Side-chain replacements in a nanobody directed at bacterial dihydrofolate reductase

The target is a bacterial dihydrofolate reductase, the enzyme that reduces dihydrofolate to tetrahydrofolate. The site spans several strands, an adjoining helix and both ends of the chain. All structures and binding effects described here are computed rather than measured.

Target sequence: MNNKREKKIVAIWAEDDRHLIGVKGSLPWHLPKELNHFKEMTMGQALLMGRVTFDGMNRRVLPGRDTLILTHDPQFKAEGVSIVHSVPEALSWYRQQDKSLFIVGGASIYKAFESYYDKIIKTSVHGQFEGDTYFPLRDFSSFQEISQAFFEKDENNSHDFTVTVLEKKE

Starting nanobody sequence: EVQLVESGGGVVQPGGSLRLSCVASRIKGPIKGIAWYRQTPGNQRDWLATIELDGRTNYADSVKGRFTVSRDNAKNTVYLQMNSLRPEDTALYYCRDVLGDYWGQGTLVTVSS

Modelled complex:
Amino acid sequence: MNNKREKKIVAIWAEDDRHLIGVKGSLPWHLPKELNHFKEMTMGQALLMGRVTFDGMNRRVLPGRDTLILTHDPQFKAEGVSIVHSVPEALSWYRQQDKSLFIVGGASIYKAFESYYDKIIKTSVHGQFEGDTYFPLRDFSSFQEISQAFFEKDENNSHDFTVTVLEKKE
Amino acid sequence: EVQLVESGGGVVQPGGSLRLSCVASRIKGPIKGIAWYRQTPGNQRDWLATIELDGRTNYADSVKGRFTVSRDNAKNTVYLQMNSLRPEDTALYYCRDVLGDYWGQGTLVTVSS
Repeated sequence: MNNKREKKIVAIWAEDDRHLIGVKGSLPWHLPKELNHFKEMTMGQALLMGRVTFDGMNRRVLPGRDTLILTHDPQFKAEGVSIVHSVPEALSWYRQQDKSLFIVGGASIYKAFESYYDKIIKTSVHGQFEGDTYFPLRDFSSFQEISQAFFEKDENNSHDFTVTVLEKKE
Repeated sequence: EVQLVESGGGVVQPGGSLRLSCVASRIKGPIKGIAWYRQTPGNQRDWLATIELDGRTNYADSVKGRFTVSRDNAKNTVYLQMNSLRPEDTALYYCRDVLGDYWGQGTLVTVSS
């Protein structure tokens, strides 16, 4: 029995102490607990990503979630995904169905939706990694922190991390 | 799949107090962060307070000093103590498992003379 009622546009990402989110199209870390957190947050919902992020996942369509690819390439095709060519087109898709839309990268895609987020789910991996891609937004003053949950490292997870949930203020 | 059940709502006079309970079931391990919200007809749910697994709390400015959230992990229960109640506190009150995004069905609080 699921009491969810209202769909939202959600930014979800993981970053290190310096806001690093990627290296050469991949994550700089391997944290199964964080990957499971991502799965739990997004299961049954929709994901929106850029083509570069999708290619970095070897074009794998994640089970149990609808996948949208935002790309300017009118020739792009892939099985099991929906393709949109602009933010307005993605928003039109969002309005015509009941699932929340999780924006999952890359950096330019997070930026493109900056004025539309209703909710933010940020993972702060406690450490400093080397890489080339950083989360592009810094101003969250229009959001209220709702929750902050700490996850301890263990045998299979080399770093502690904290998940922060923010929701748009009225 | 987590289930949340609120209880303790009712009718109370202005200036009165009430304690709400949120009991979690079908949970694997302890409840993590639980938040309280309230909703009046025609309006969005307003966040009121959150209590984390470790007992840390955070409150909306509108209720700080009047409302207190607490938890009993042995009972998988979170409480909302509401003091100095006002007619504008009349609402349907919900608890929420923030990370899992599970909501209870709500418990009605009416503040009326």

Residues are numbered sequentially along each chain, without an antibody numbering scheme. At the outset, the binder's CDR2 lies along target I146 to Q148, while its CDR3 reaches M41, V165 and E167. Each mutant is made from the working design, the best so far, and compared with it.

Judged against the starting design, the N58L and L99F mutant has a firmer predicted hold on the target. In CDR2, N58 only grazes target E145, whereas leucine rests against S147. In CDR3, F99 keeps the leucine's contact with target M41, adds V163 and V165, and hydrogen bonds to K119 through its backbone. The larger ring plausibly covers this nonpolar patch better, although neither replacement is tested alone. Both are carried forward.

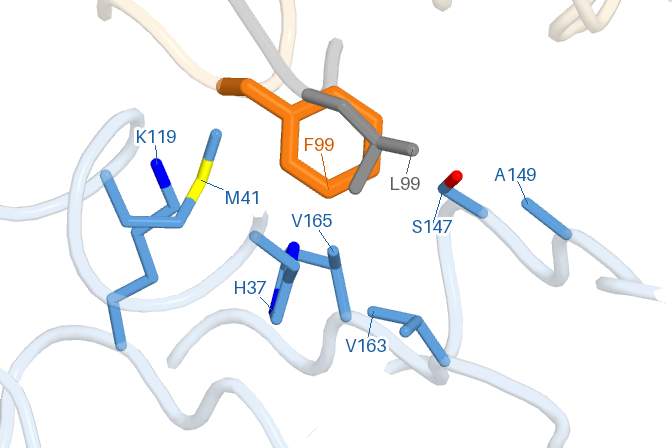
L99F near target M41, V163 and V165, with the old side chain gray, the new one orange and target residues blue. The close-ups each come from a single predicted structure, whose polar contacts are dashed; only those that persist from model to model count as bonds in the text.

Here G100Q raises predicted binding. The CDR3 glycine scarcely reaches target R5, but glutamine hydrogen bonds to it through both backbone and side chain, and also to the backbone of target E40. These polar links appear to outweigh a lost contact between binder V98 and target V165. Q100 joins the working design.

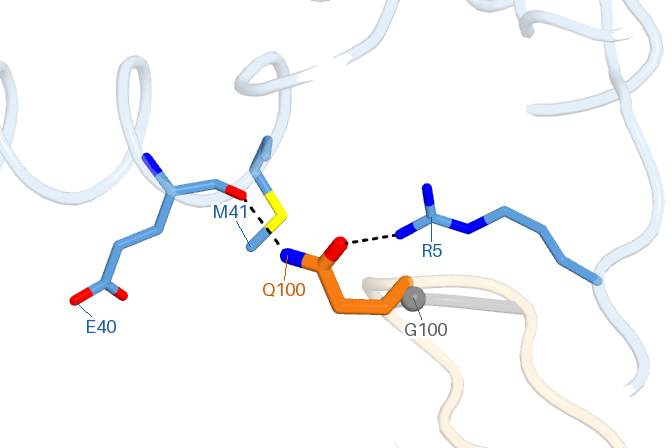
G100Q beside target R5, E40 and M41.

Combining T50I with Q100M is predicted to be strongly unfavorable for binding. In CDR2, isoleucine still lies against target I146 and S147 but lacks the hydroxyl that bonds to the I146 backbone. Methionine retains only the backbone bond to target R5. Both replacements remove side-chain hydrogen bonds, so either could be responsible, and neither is kept.

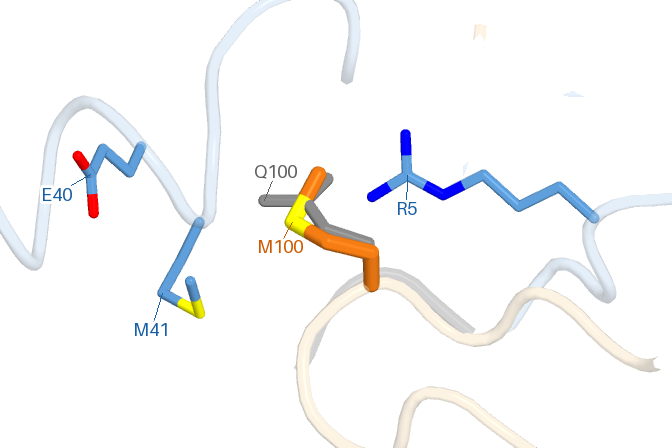
Q100M beside target R5, E40 and M41.

Introducing R26Q and R96L into the binder is expected to lower affinity for the target sharply. Position 26, in CDR1, makes no lasting contact in either form. R96, in CDR3, forms a salt bridge with target E167 despite lying near the positive K8 and K119, whereas leucine engages nothing steadily. The lost bridge is the likelier cause, and the pair is discarded.

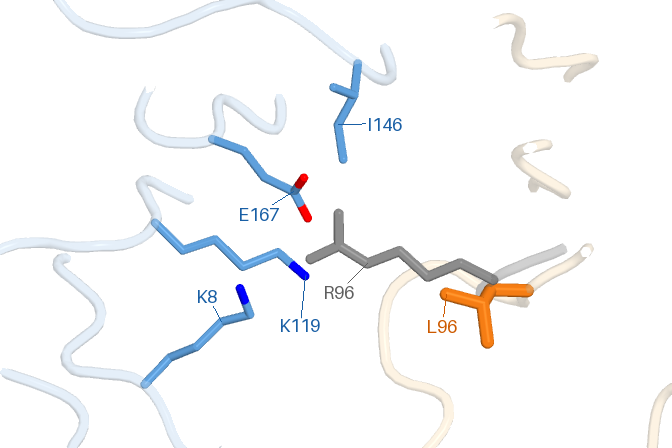
R96L near target K8, K119 and E167.

Relative to the working design, the R96D and V98I mutant has a far looser predicted hold. It cannot be placed reliably on the target, so its contacts are unknown. Aspartate might repel target E167, and isoleucine might crowd the spot where V98 meets target I146 and bonds through its backbone to K119. Both replacements are dropped.

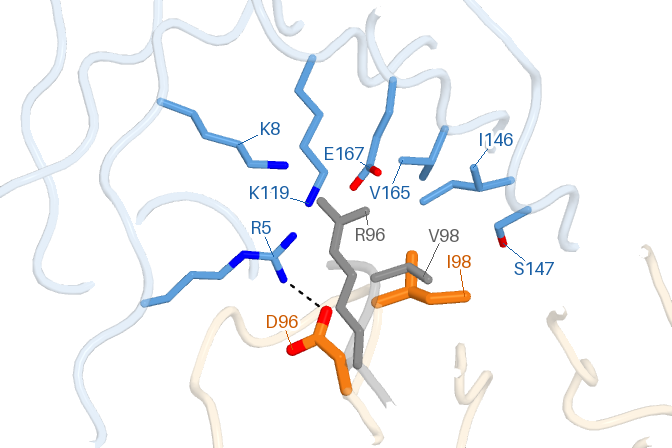
V98I and R96D with target K119, I146 and E167.

L58P lowers computed binding. Proline gives up the leucine's contacts with target E145 and S147, and binder T50 no longer leans on target I146. Its short, rigid ring probably lacks the necessary reach and may distort CDR2, so leucine stays.

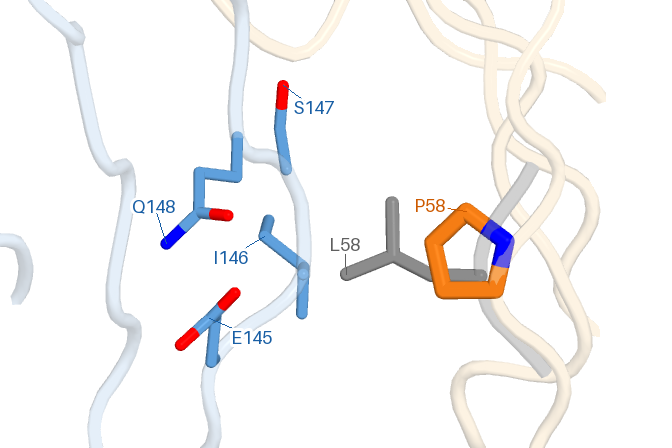
L58P alongside target E145 to Q148.

E52Q is unfavorable for binding in the prediction. Like the glutamate, this CDR2 glutamine hydrogen bonds to target S147 and the Q148 backbone, but it no longer nestles against those residues. A charged acceptor may make stronger bonds, though the contacts explain the decline only partly. E52 is retained.

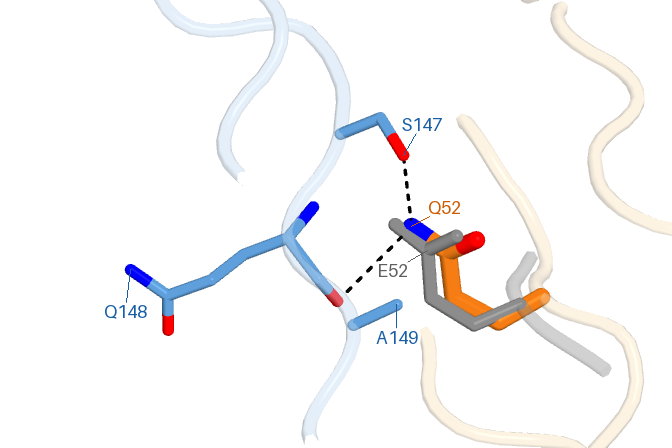
E52Q beside target S147, Q148 and A149.

Together, D101S and Y102F are expected to reduce affinity greatly. In CDR3, D101 pairs its backbone with that of target E6, lies against K8 and forms a salt bridge with K119, while Y102 touches N3 and R5 and hydrogen bonds to the latter. The mutant adopts another pose, with S101 bonded to the backbone of target I83 and F102 disengaged. It is not carried forward.

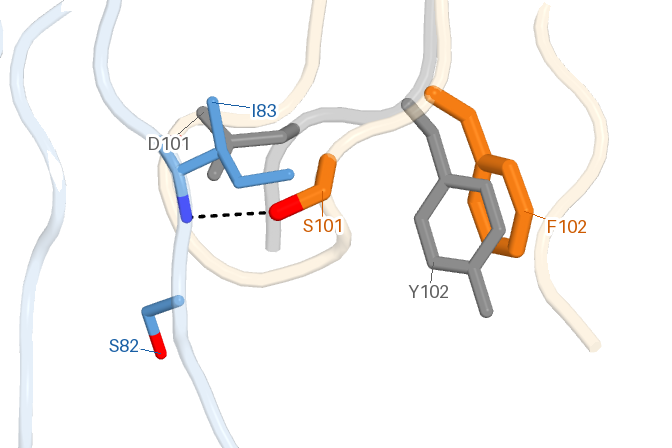
D101S and Y102F near target S82 and I83, with the old binder laid onto the new pose.

Compared with the working design, the Y102R mutant's modelled hold is much weaker. Arginine loses the tyrosine's contacts with target N3 and R5, the pose shifts, and the salt bridge from binder R45 to target E6 breaks. Repulsion from the positive target R5 is a plausible cause. Tyrosine remains.

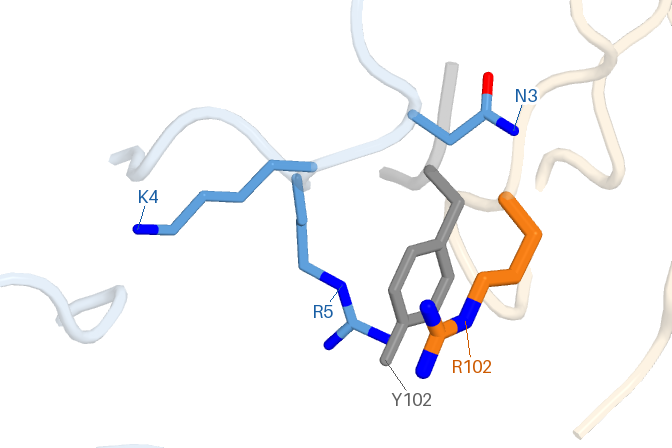
Y102R near target N3, K4 and R5.

Here F99T with D101Y lowers predicted binding severely. No dependable pose emerges. The pair removes both the ring that covers target M41 and V165 and the charge that pairs with target K119, but their shares cannot be separated. The working design is unchanged.

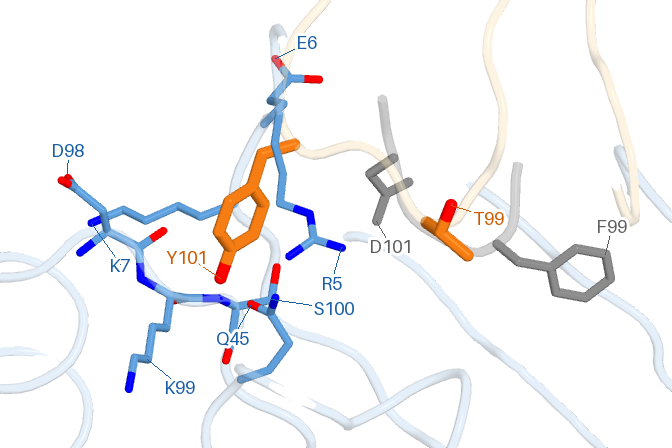
D101Y and F99T near target R5, E6 and K7, with the mutant laid onto the earlier design's pose.

Y102F alone is roughly neutral for predicted binding. Phenylalanine still rests on target R5, though the hydrogen bond and the contact with N3 disappear. The ring therefore seems to matter more than the hydroxyl, which also points to D101S as the main cause of that earlier pair's decline. With no gain, Y102 is kept.

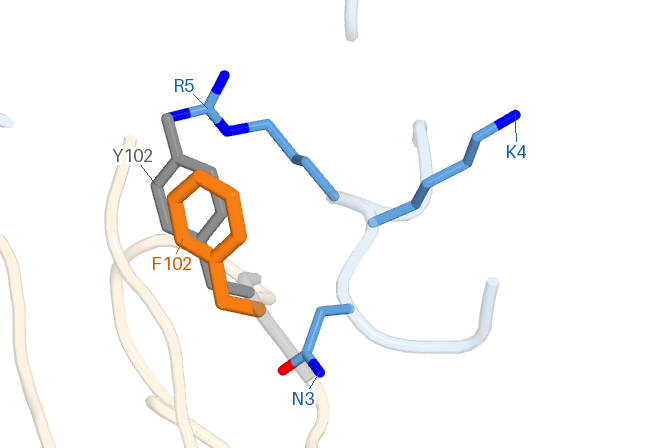
Y102F near target N3, K4 and R5.

R56T in the binder is expected to leave affinity essentially intact. In the working design this CDR2 arginine merely brushes target F150, and threonine makes no persistent contact. The position appears peripheral, and arginine stays.

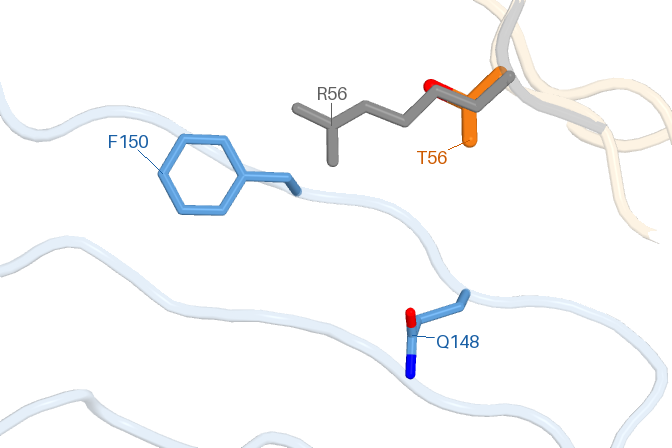
R56T near target Q148 and F150.

Judged against the working design, the D101G mutant's predicted hold is far looser. Glycine has none of the aspartate's contacts with target E6, K8 and K119, and the binder settles in a different pose. Without a charged side chain, and with a more flexible backbone, CDR3 probably loses an anchor. The replacement is set aside.

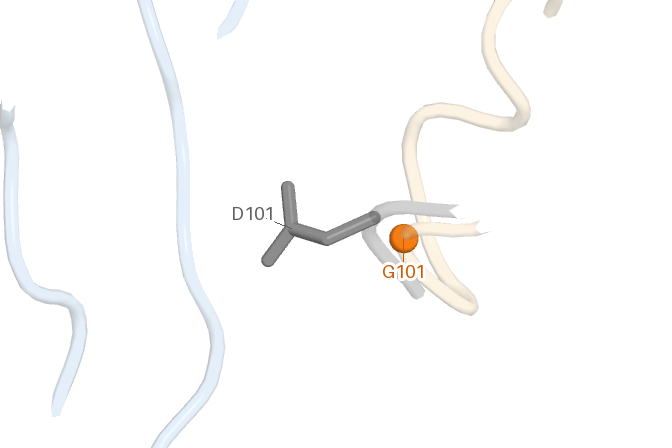
D101G with the old binder laid onto the new pose, where no target residue is near enough to draw.

Y102Q lowers modelled binding. Glutamine only skims target K4 and R5, and binder Q100 loses its side-chain bond to R5. A new salt bridge from binder E1 to target R5 does not compensate. This again suggests that a flat ring suits the arginine best, and Y102 remains.

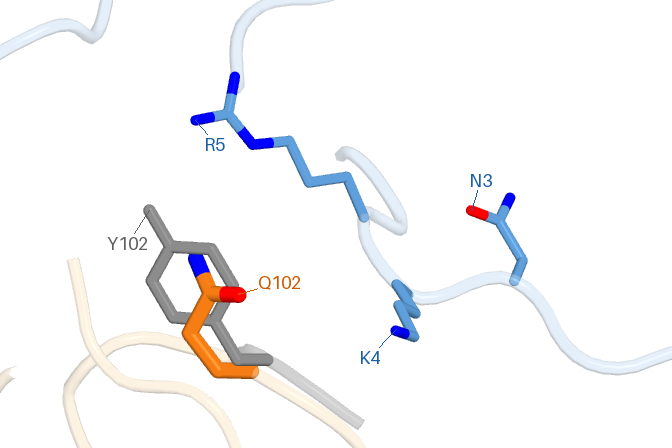
Y102Q near target N3, K4 and R5.

T50L is computed to be highly unfavorable for binding. Leucine loses the bond to the target I146 backbone and hardly touches that residue. In the binder framework, Y37 also parts from target E167, and W47 from Q144. As the T50I pair hinted, this spot seems to need a small side chain with a hydroxyl, so threonine is retained.

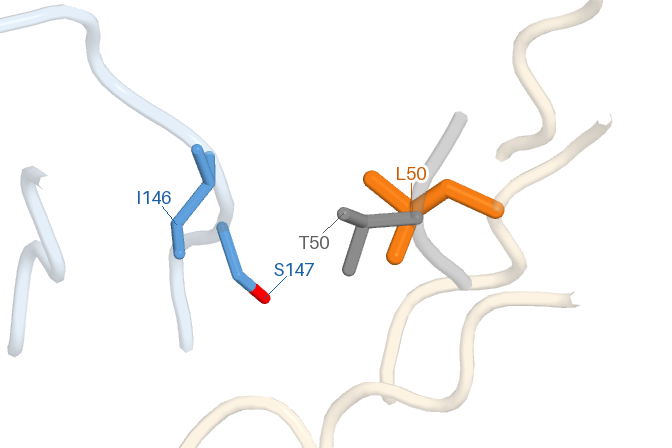
T50L beside target I146 and S147.

D101W in the binder is expected to lower affinity. Tryptophan preserves the backbone pairing with target E6 and the packing against K8 and K119, but cannot form the salt bridge. That remaining contact may explain why the decline is milder than with glycine, yet bulk does not appear to substitute for charge. D101 stays.

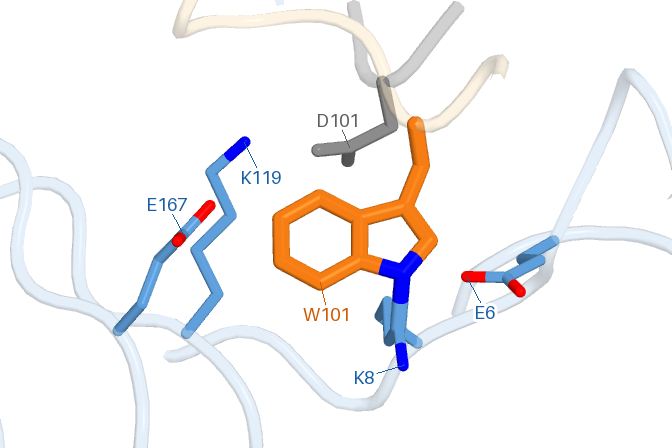
D101W among target E6, K8, K119 and E167.

Against the working design, the G33A mutant has a firmer predicted hold. The CDR1 glycine has no stable contact, while alanine lightly touches target S147, and binder V98 regains its contact with target V165. So light a touch hardly explains the gain, and the methyl group may instead steady the neighbouring loops. A33 is adopted.

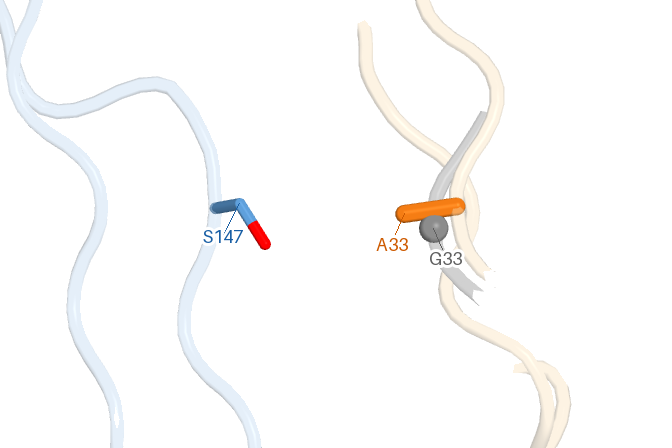
G33A near target S147.

The best design overall carries G33A, N58L, L99F and G100Q. It is predicted to bind far better than the starting nanobody, with a confidently modelled interface.

Final nanobody sequence: EVQLVESGGGVVQPGGSLRLSCVASRIKGPIKAIAWYRQTPGNQRDWLATIELDGRTLYADSVKGRFTVSRDNAKNTVYLQMNSLRPEDTALYYCRDVFQDYWGQGTLVTVSS

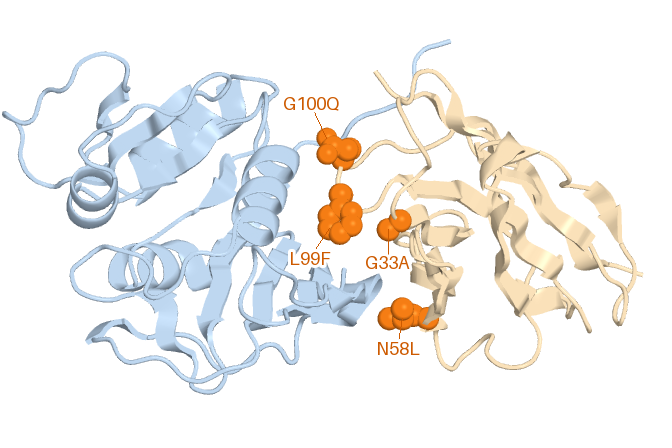
The final complex, with the target pale blue, the binder pale orange and side chains that differ from the start as orange spheres.

For this target, the predictions favor a CDR3 that combines complementary charges with aromatic packing. Binder D101 pairs with target K119, and R96 with E167, although R96 is only tested alongside other replacements. A large nonpolar side chain such as F99 suits the target patch of M41, I121, V163 and V165, with V98 beside it. Position 102 prefers tyrosine or phenylalanine against target R5. Glutamine is favored over glycine at 100, though only its backbone bond to R5 persists in the final model.

Along target E145 to Q148, the predictions favor the small hydroxyl-bearing T50, the acidic E52 and the longer nonpolar L58, with alanine nearby at binder position 33, while position 56 tolerates threonine. They argue against removing the charge at 101 and probably at 96, and against larger nonpolar residues at 50, glutamine at 52, proline at 58, and arginine or glutamine at 102.